# A nanobody against PurS, side chain by side chain

The target is the phosphoribosylformylglycinamidine synthase subunit PurS from Pyrodictiaceae: MPRHRVLVIVTYKPSARDPEGETLAAELRRLGYTWVQGIRAGKAFIVEVEAETREEAEKLVKEMAHETRLFNPAVHTLLVIPLA

The starting binder is a 125-residue nanobody: QVQLVESGGGVVQPGRSLRLSCAASGSLSSLVVIGWYRQAPGKQRELVASIIVAIDDKNYADSVKGRFTISRDNSKNTMYLQMNSLKPEDTAVYYCYAIKVFIDDNEQLSEETYWGQGTQVTVSS

Numbering runs sequentially along each chain and follows no antibody scheme. All structures and outcomes here come from a model's predictions, and none from experiment.

The site spans the target strands carrying R5, L7, I9, T11, I46 and T77 through P82, along with the K13–S15 loop, helical R54 and the terminal L83 and A84. The binder's CDR2 lies near target R5 and the chain end, while CDR3 runs from target I81 toward the loop. Each step is compared with the reference, the best design so far. Changes are always in the binder, and the contact partners named are the target's.

## Across the three binding loops

Step 1 combines I55→T, D57→A and E107→L. Binder I55 grazes target I46, D57 forms a salt bridge with R5, and E107 lies against K13–S15, hydrogen-bonding to S15. In predicted binding, the trio makes the binder far inferior to the reference. The model finds no reliable pose. Removing polar contacts at both ends of the site may be the cause, but no single change can be blamed.

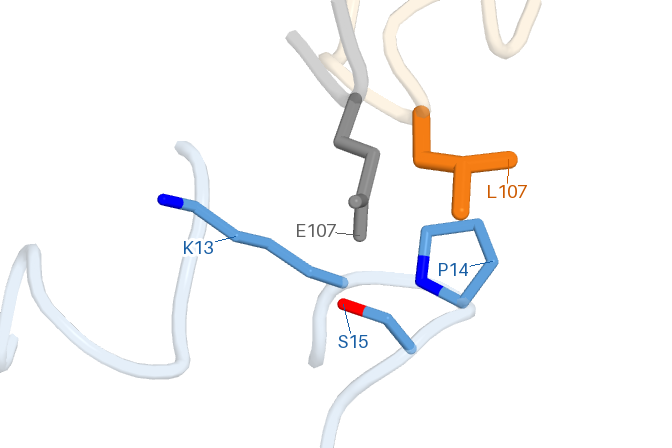
E107→L laid onto the earlier design's pose, with the old side chain gray, the new one orange and target K13, P14 and S15 blue. Only one of the repeated predictions is pictured each time, with dashes for its possible hydrogen bonds; the description keeps to bonds found in a majority of the models.

Step 2 makes I99→Y, I103→W and L109→H. Binder I99 touches target I81, and I103 touches P14. L109 nestles among I9, T11 and T77–L79, with a backbone hydrogen bond to T77. The variant is predicted to be strongly affinity-lowering and has no dependable placement. Three aromatic rings arriving together may crowd CDR3.

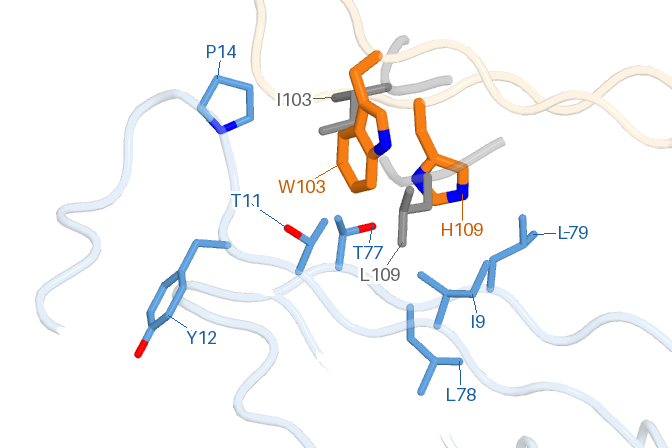
L109→H and I103→W laid onto the earlier design's pose, near target I9, T11, P14 and T77–L79.

Step 3 tries V32→M in CDR1, where valine only brushes target L7, I9 and I81. As modeled, binding is essentially unaffected. Methionine rests against L7 and I9, and binder N59 gains contact with L83, but binder S50 loses its hydrogen bond to A84. The gains and the loss may cancel, and the reference stays.

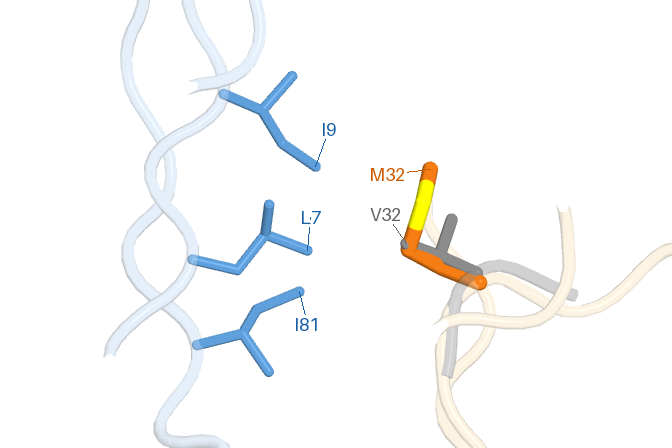
V32→M beside target L7, I9 and I81.

## CDR2 and the ends of the target chain

Step 4 is N59→I. The asparagine hydrogen-bonds to target R5 and touches A84. Introducing isoleucine lowers the predicted affinity, and the pose becomes uncertain. A hydrocarbon side chain cannot accept a hydrogen bond from arginine, which likely explains the loss.

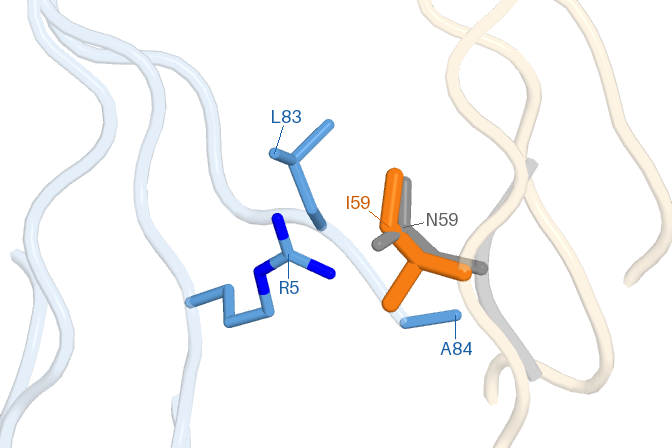
N59→I near target R5, L83 and A84.

Step 5 is S50→V, replacing a serine that hydrogen-bonds to the backbone of target A84. With valine introduced, computed affinity falls sharply, and no trustworthy pose emerges. Valine lacks the hydroxyl and adds a branch where space may be tight.

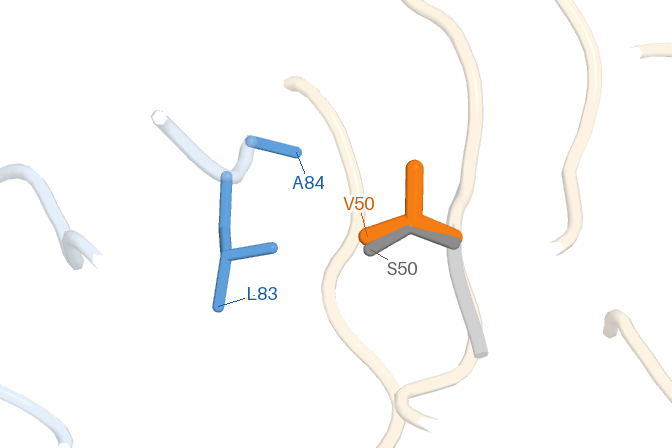
S50→V near target L83 and A84.

Step 6 exchanges the same serine, with its bond to target A84, by S50→F. In the prediction this impairs binding, though less than valine does, and again leaves the placement unresolved. Since the larger residue costs less, size alone is a poor explanation. What both lack is a small polar side chain.

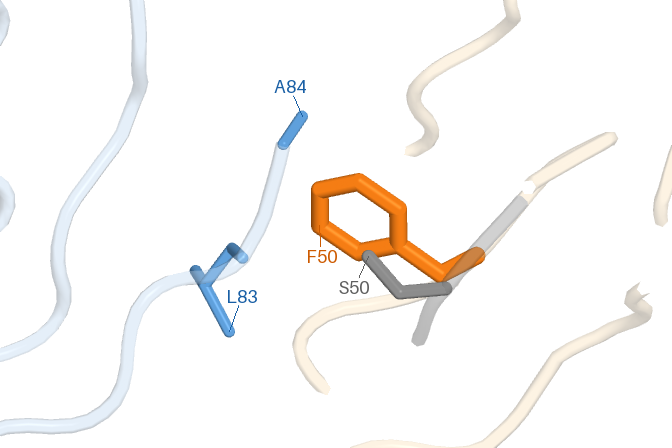
S50→F near target L83 and A84.

Step 7 combines S50→M, I52→L and N59→Q. Binder S50 and N59 hydrogen-bond to target A84 and R5, respectively, while I52 sits against L7, I46 and L83. The predicted binder is far inferior to the reference and cannot be placed with confidence. Losing the serine fits the previous two steps, although the other changes may contribute.

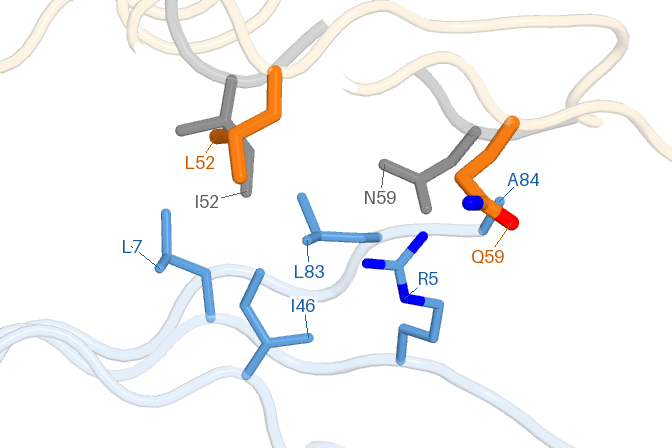
N59→Q and I52→L among target R5, L7, I46, L83 and A84.

## CDR3 and CDR1 along the strands

Step 8 is V101→L, at a valine resting on target L79. The variant is predicted to be affinity-lowering. Leucine only skims I9 and L79. Binder Y37, L47 and N59 gain contacts, but S50 loses its bond to A84, I103 leaves P14, and E107 leaves K13. The longer side chain seems to shift the whole binder.

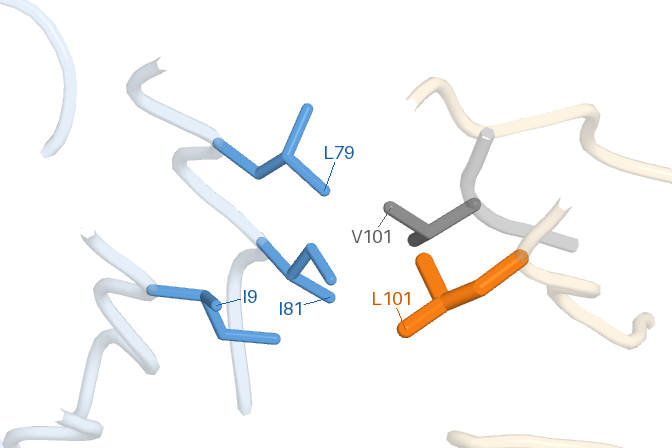
V101→L beside target I9, L79 and I81.

Step 9 is L109→I, at the leucine held among target I9, T11 and T77–L79. The modeled change impairs binding and yields no convincing pose. These residues are isomers, so shape is the likely issue: isoleucine branches next to the backbone, which could disturb the packing or the backbone bond to T77.

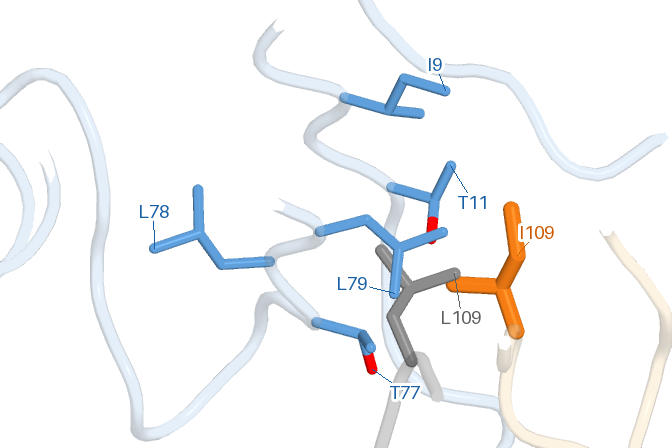
L109→I among target I9, T11 and T77–L79.

Step 10 is I103→V, shortening a side chain that touches target P14. Introducing valine keeps predicted affinity about level. The P14 contact survives, suggesting that isoleucine's extra carbon adds little. The reference is unchanged.

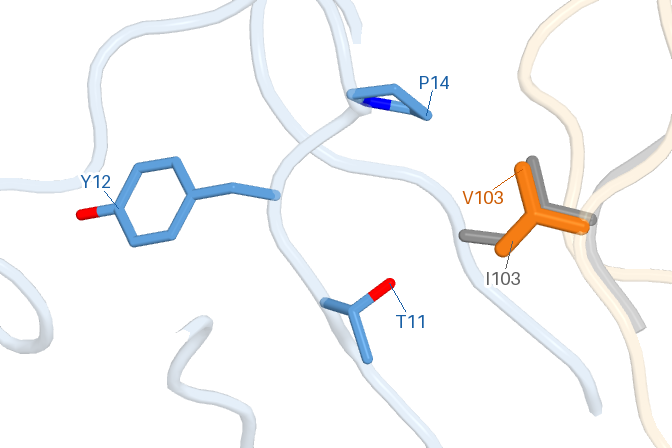
I103→V near target T11, Y12 and P14.

Step 11 is L31→F, at a CDR1 position with no consistent target contact. With phenylalanine introduced, computed affinity rises. The ring makes no lasting contact either, so the contacts do not explain the gain. This variant becomes the reference.

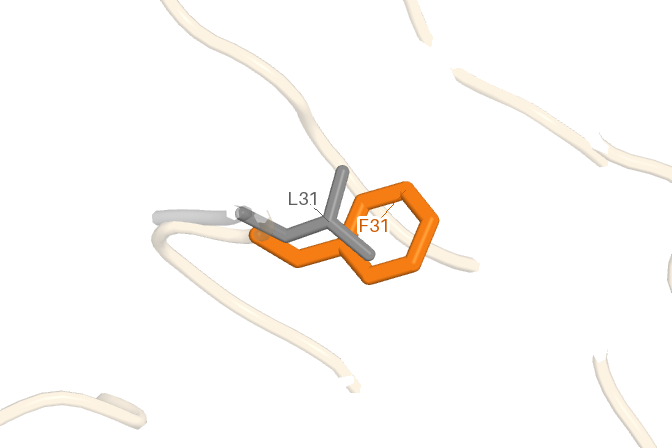
L31→F, with no target residue close enough to be drawn.

Step 12 is V32→L, revisiting the valine that lightly touches target L7, I9 and I81. The change is predicted to impair binding. Leucine packs against all three, but neighboring binder V33 loses I81. As with methionine, a larger residue here seems to buy contact at another position's expense.

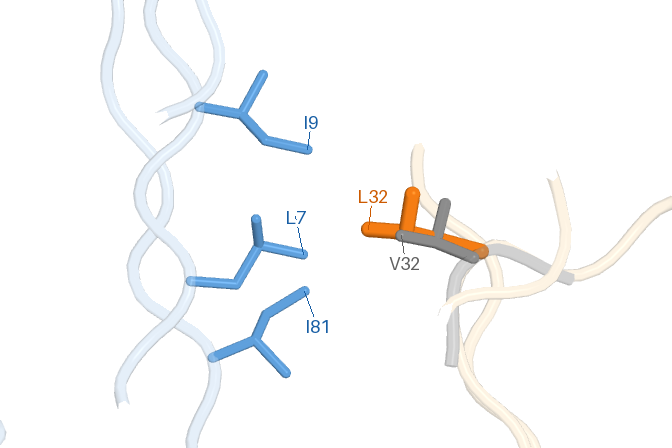
V32→L beside target L7, I9 and I81.

Step 13 is L109→V. In this reference the leucine touches target I9–T11 and T77–L79 and retains its backbone bond to T77. Valine makes the binder far inferior in predicted binding, with no reliable pose. It shares isoleucine's early branch and is also shorter, so it probably fills this hollow even less well.

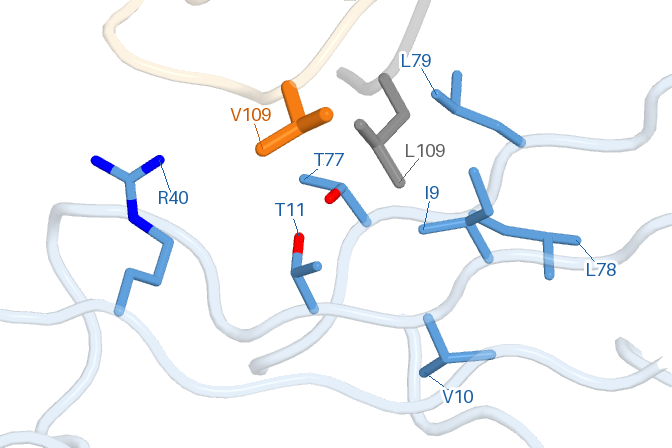
L109→V near target I9–T11, R40 and T77–L79.

## The K13–S15 loop and the R5 edge

Step 14 is E107→D. The glutamate lies along target K13–S15 and hydrogen-bonds to both the side chain and backbone of S15. The variant is predicted to be affinity-lowering. Aspartate keeps K13, P14 and one bond to S15, but loses the backbone bond and the packing against that serine. The charge is the same, so reach probably matters.

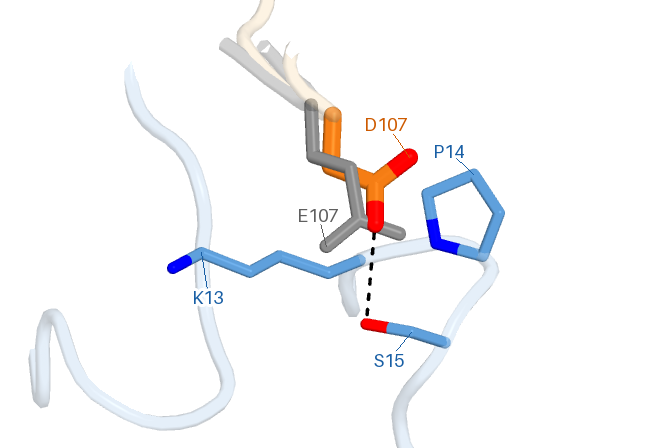
E107→D against target K13, P14 and S15.

Step 15 is I103→Y, at the isoleucine touching target P14. As modeled, it enhances binding. Tyrosine keeps P14, adds contact with T77 and hydrogen-bonds to T11, although binder L109 gives up its own T11 contact. A ring with a polar tip seems well suited to a patch of proline and threonines. The change joins L31→F in the reference.

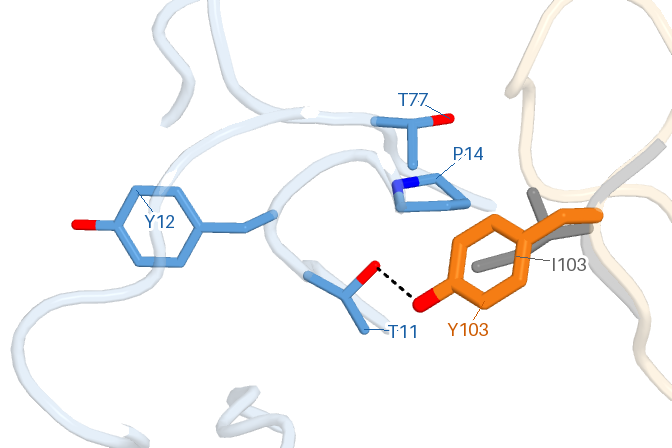
I103→Y among target T11, Y12, P14 and T77.

Step 16 combines D57→R, N59→E and T113→I. Binder D57 forms a salt bridge with target R5, N59 hydrogen-bonds to R5 and touches A84, and T113 has no regular partner. Introducing all three raises predicted affinity. E59 now supplies the salt bridge to R5 and touches L83 and A84, R57 leans on I46, and I113 still makes no stable contact. Binder Y60 adds a backbone hydrogen bond to R5, and S50 gains contact with L83. Moving the acid may seat CDR2 better, but the changes cannot be credited separately. All three enter the reference.

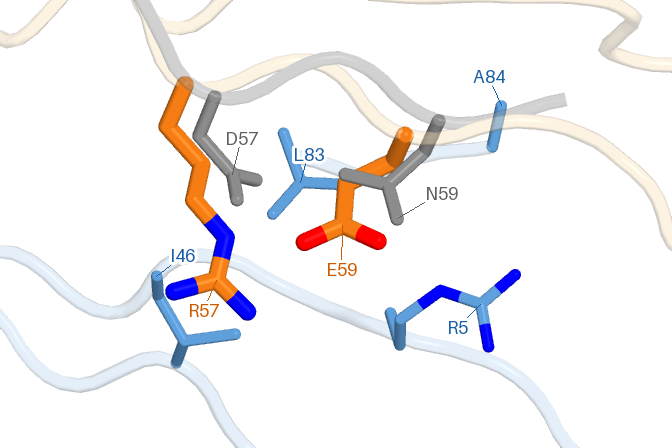
N59→E and D57→R near target R5, I46, L83 and A84.

Step 17 makes S50→W, E59→W and E107→L, replacing the binder's polar partners for target A84, R5 and S15, respectively. With these introduced, computed affinity falls steeply, and no credible pose remains. The bulky, largely nonpolar replacements probably cannot reproduce those bonds, though their individual costs are unknown.

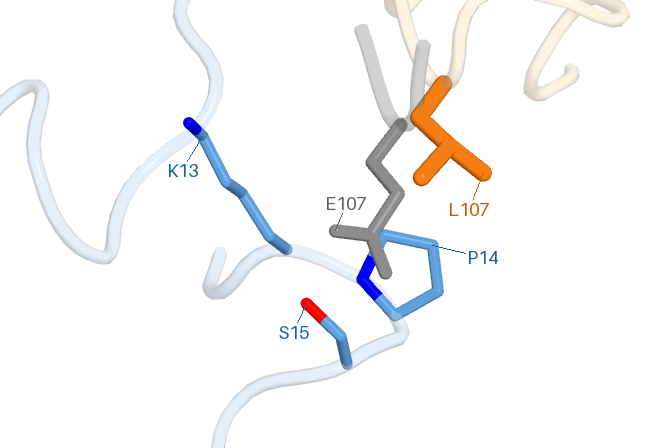
E107→L near target K13, P14 and S15.

Step 18 is Y103→N, at the tyrosine that bonds to target T11 and touches P14 and T77. The change is predicted to impair binding. Asparagine retains only P14. It can form hydrogen bonds but seems too short to reach T11, so tyrosine stays.

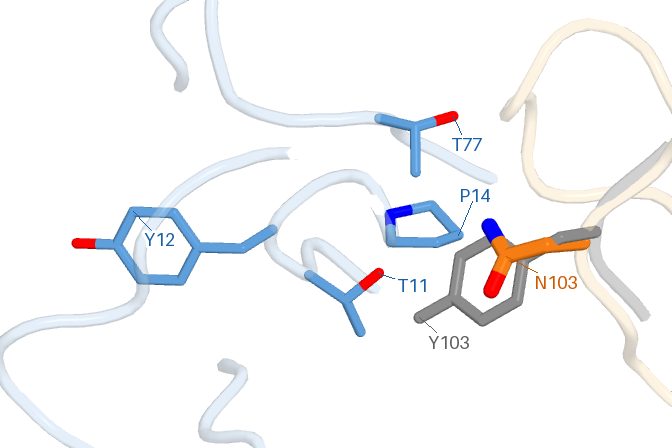
Y103→N near target T11, Y12, P14 and T77.

## The whole interface

The best design is that of step 16, carrying L31→F, D57→R, N59→E, I103→Y and T113→I: QVQLVESGGGVVQPGRSLRLSCAASGSLSSFVVIGWYRQAPGKQRELVASIIVAIDRKEYADSVKGRFTISRDNSKNTMYLQMNSLKPEDTAVYYCYAIKVFYDDNEQLSEEIYWGQGTQVTVSS

It is predicted to bind far better than the starting nanobody, with moderate confidence in the modeled interface.

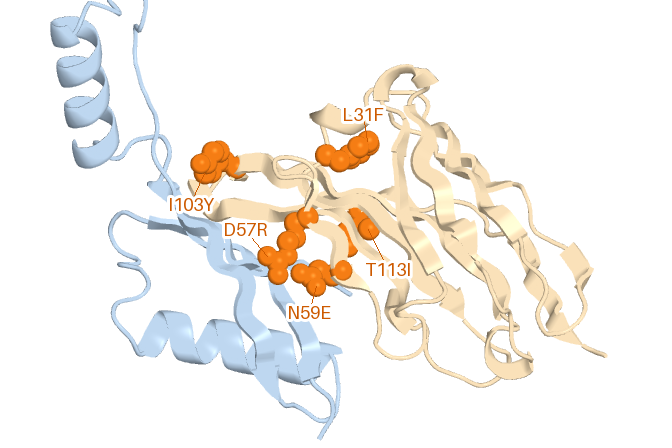
The final complex, with the target pale blue, the binder pale orange and side chains that differ from the start as orange spheres.

The predictions favor a hydrophobic center with polar anchors at its edges. In the center, binder L109 fits among target I9 and T77–L79, and V101 suits L79. Binder V33, L47, I52 and I99 cover the surface around target L7, I81 and L83, though none is tested alone. At one edge, the model favors a small hydroxyl at binder 50 for target A84 and a hydrogen-bond acceptor at 59 for R5, glutamate in the best design. At the other, it favors tyrosine at binder 103 for target T11, P14 and T77, and glutamate's full reach at 107 for S15. It also prefers phenylalanine at binder 31, for no evident reason.

By the same predictions, a design should avoid hydrophobic replacements for the polar anchors, branching next to the backbone at binder 109, shorter side chains at 107, and extra bulk at 32 or 101 that costs contacts elsewhere.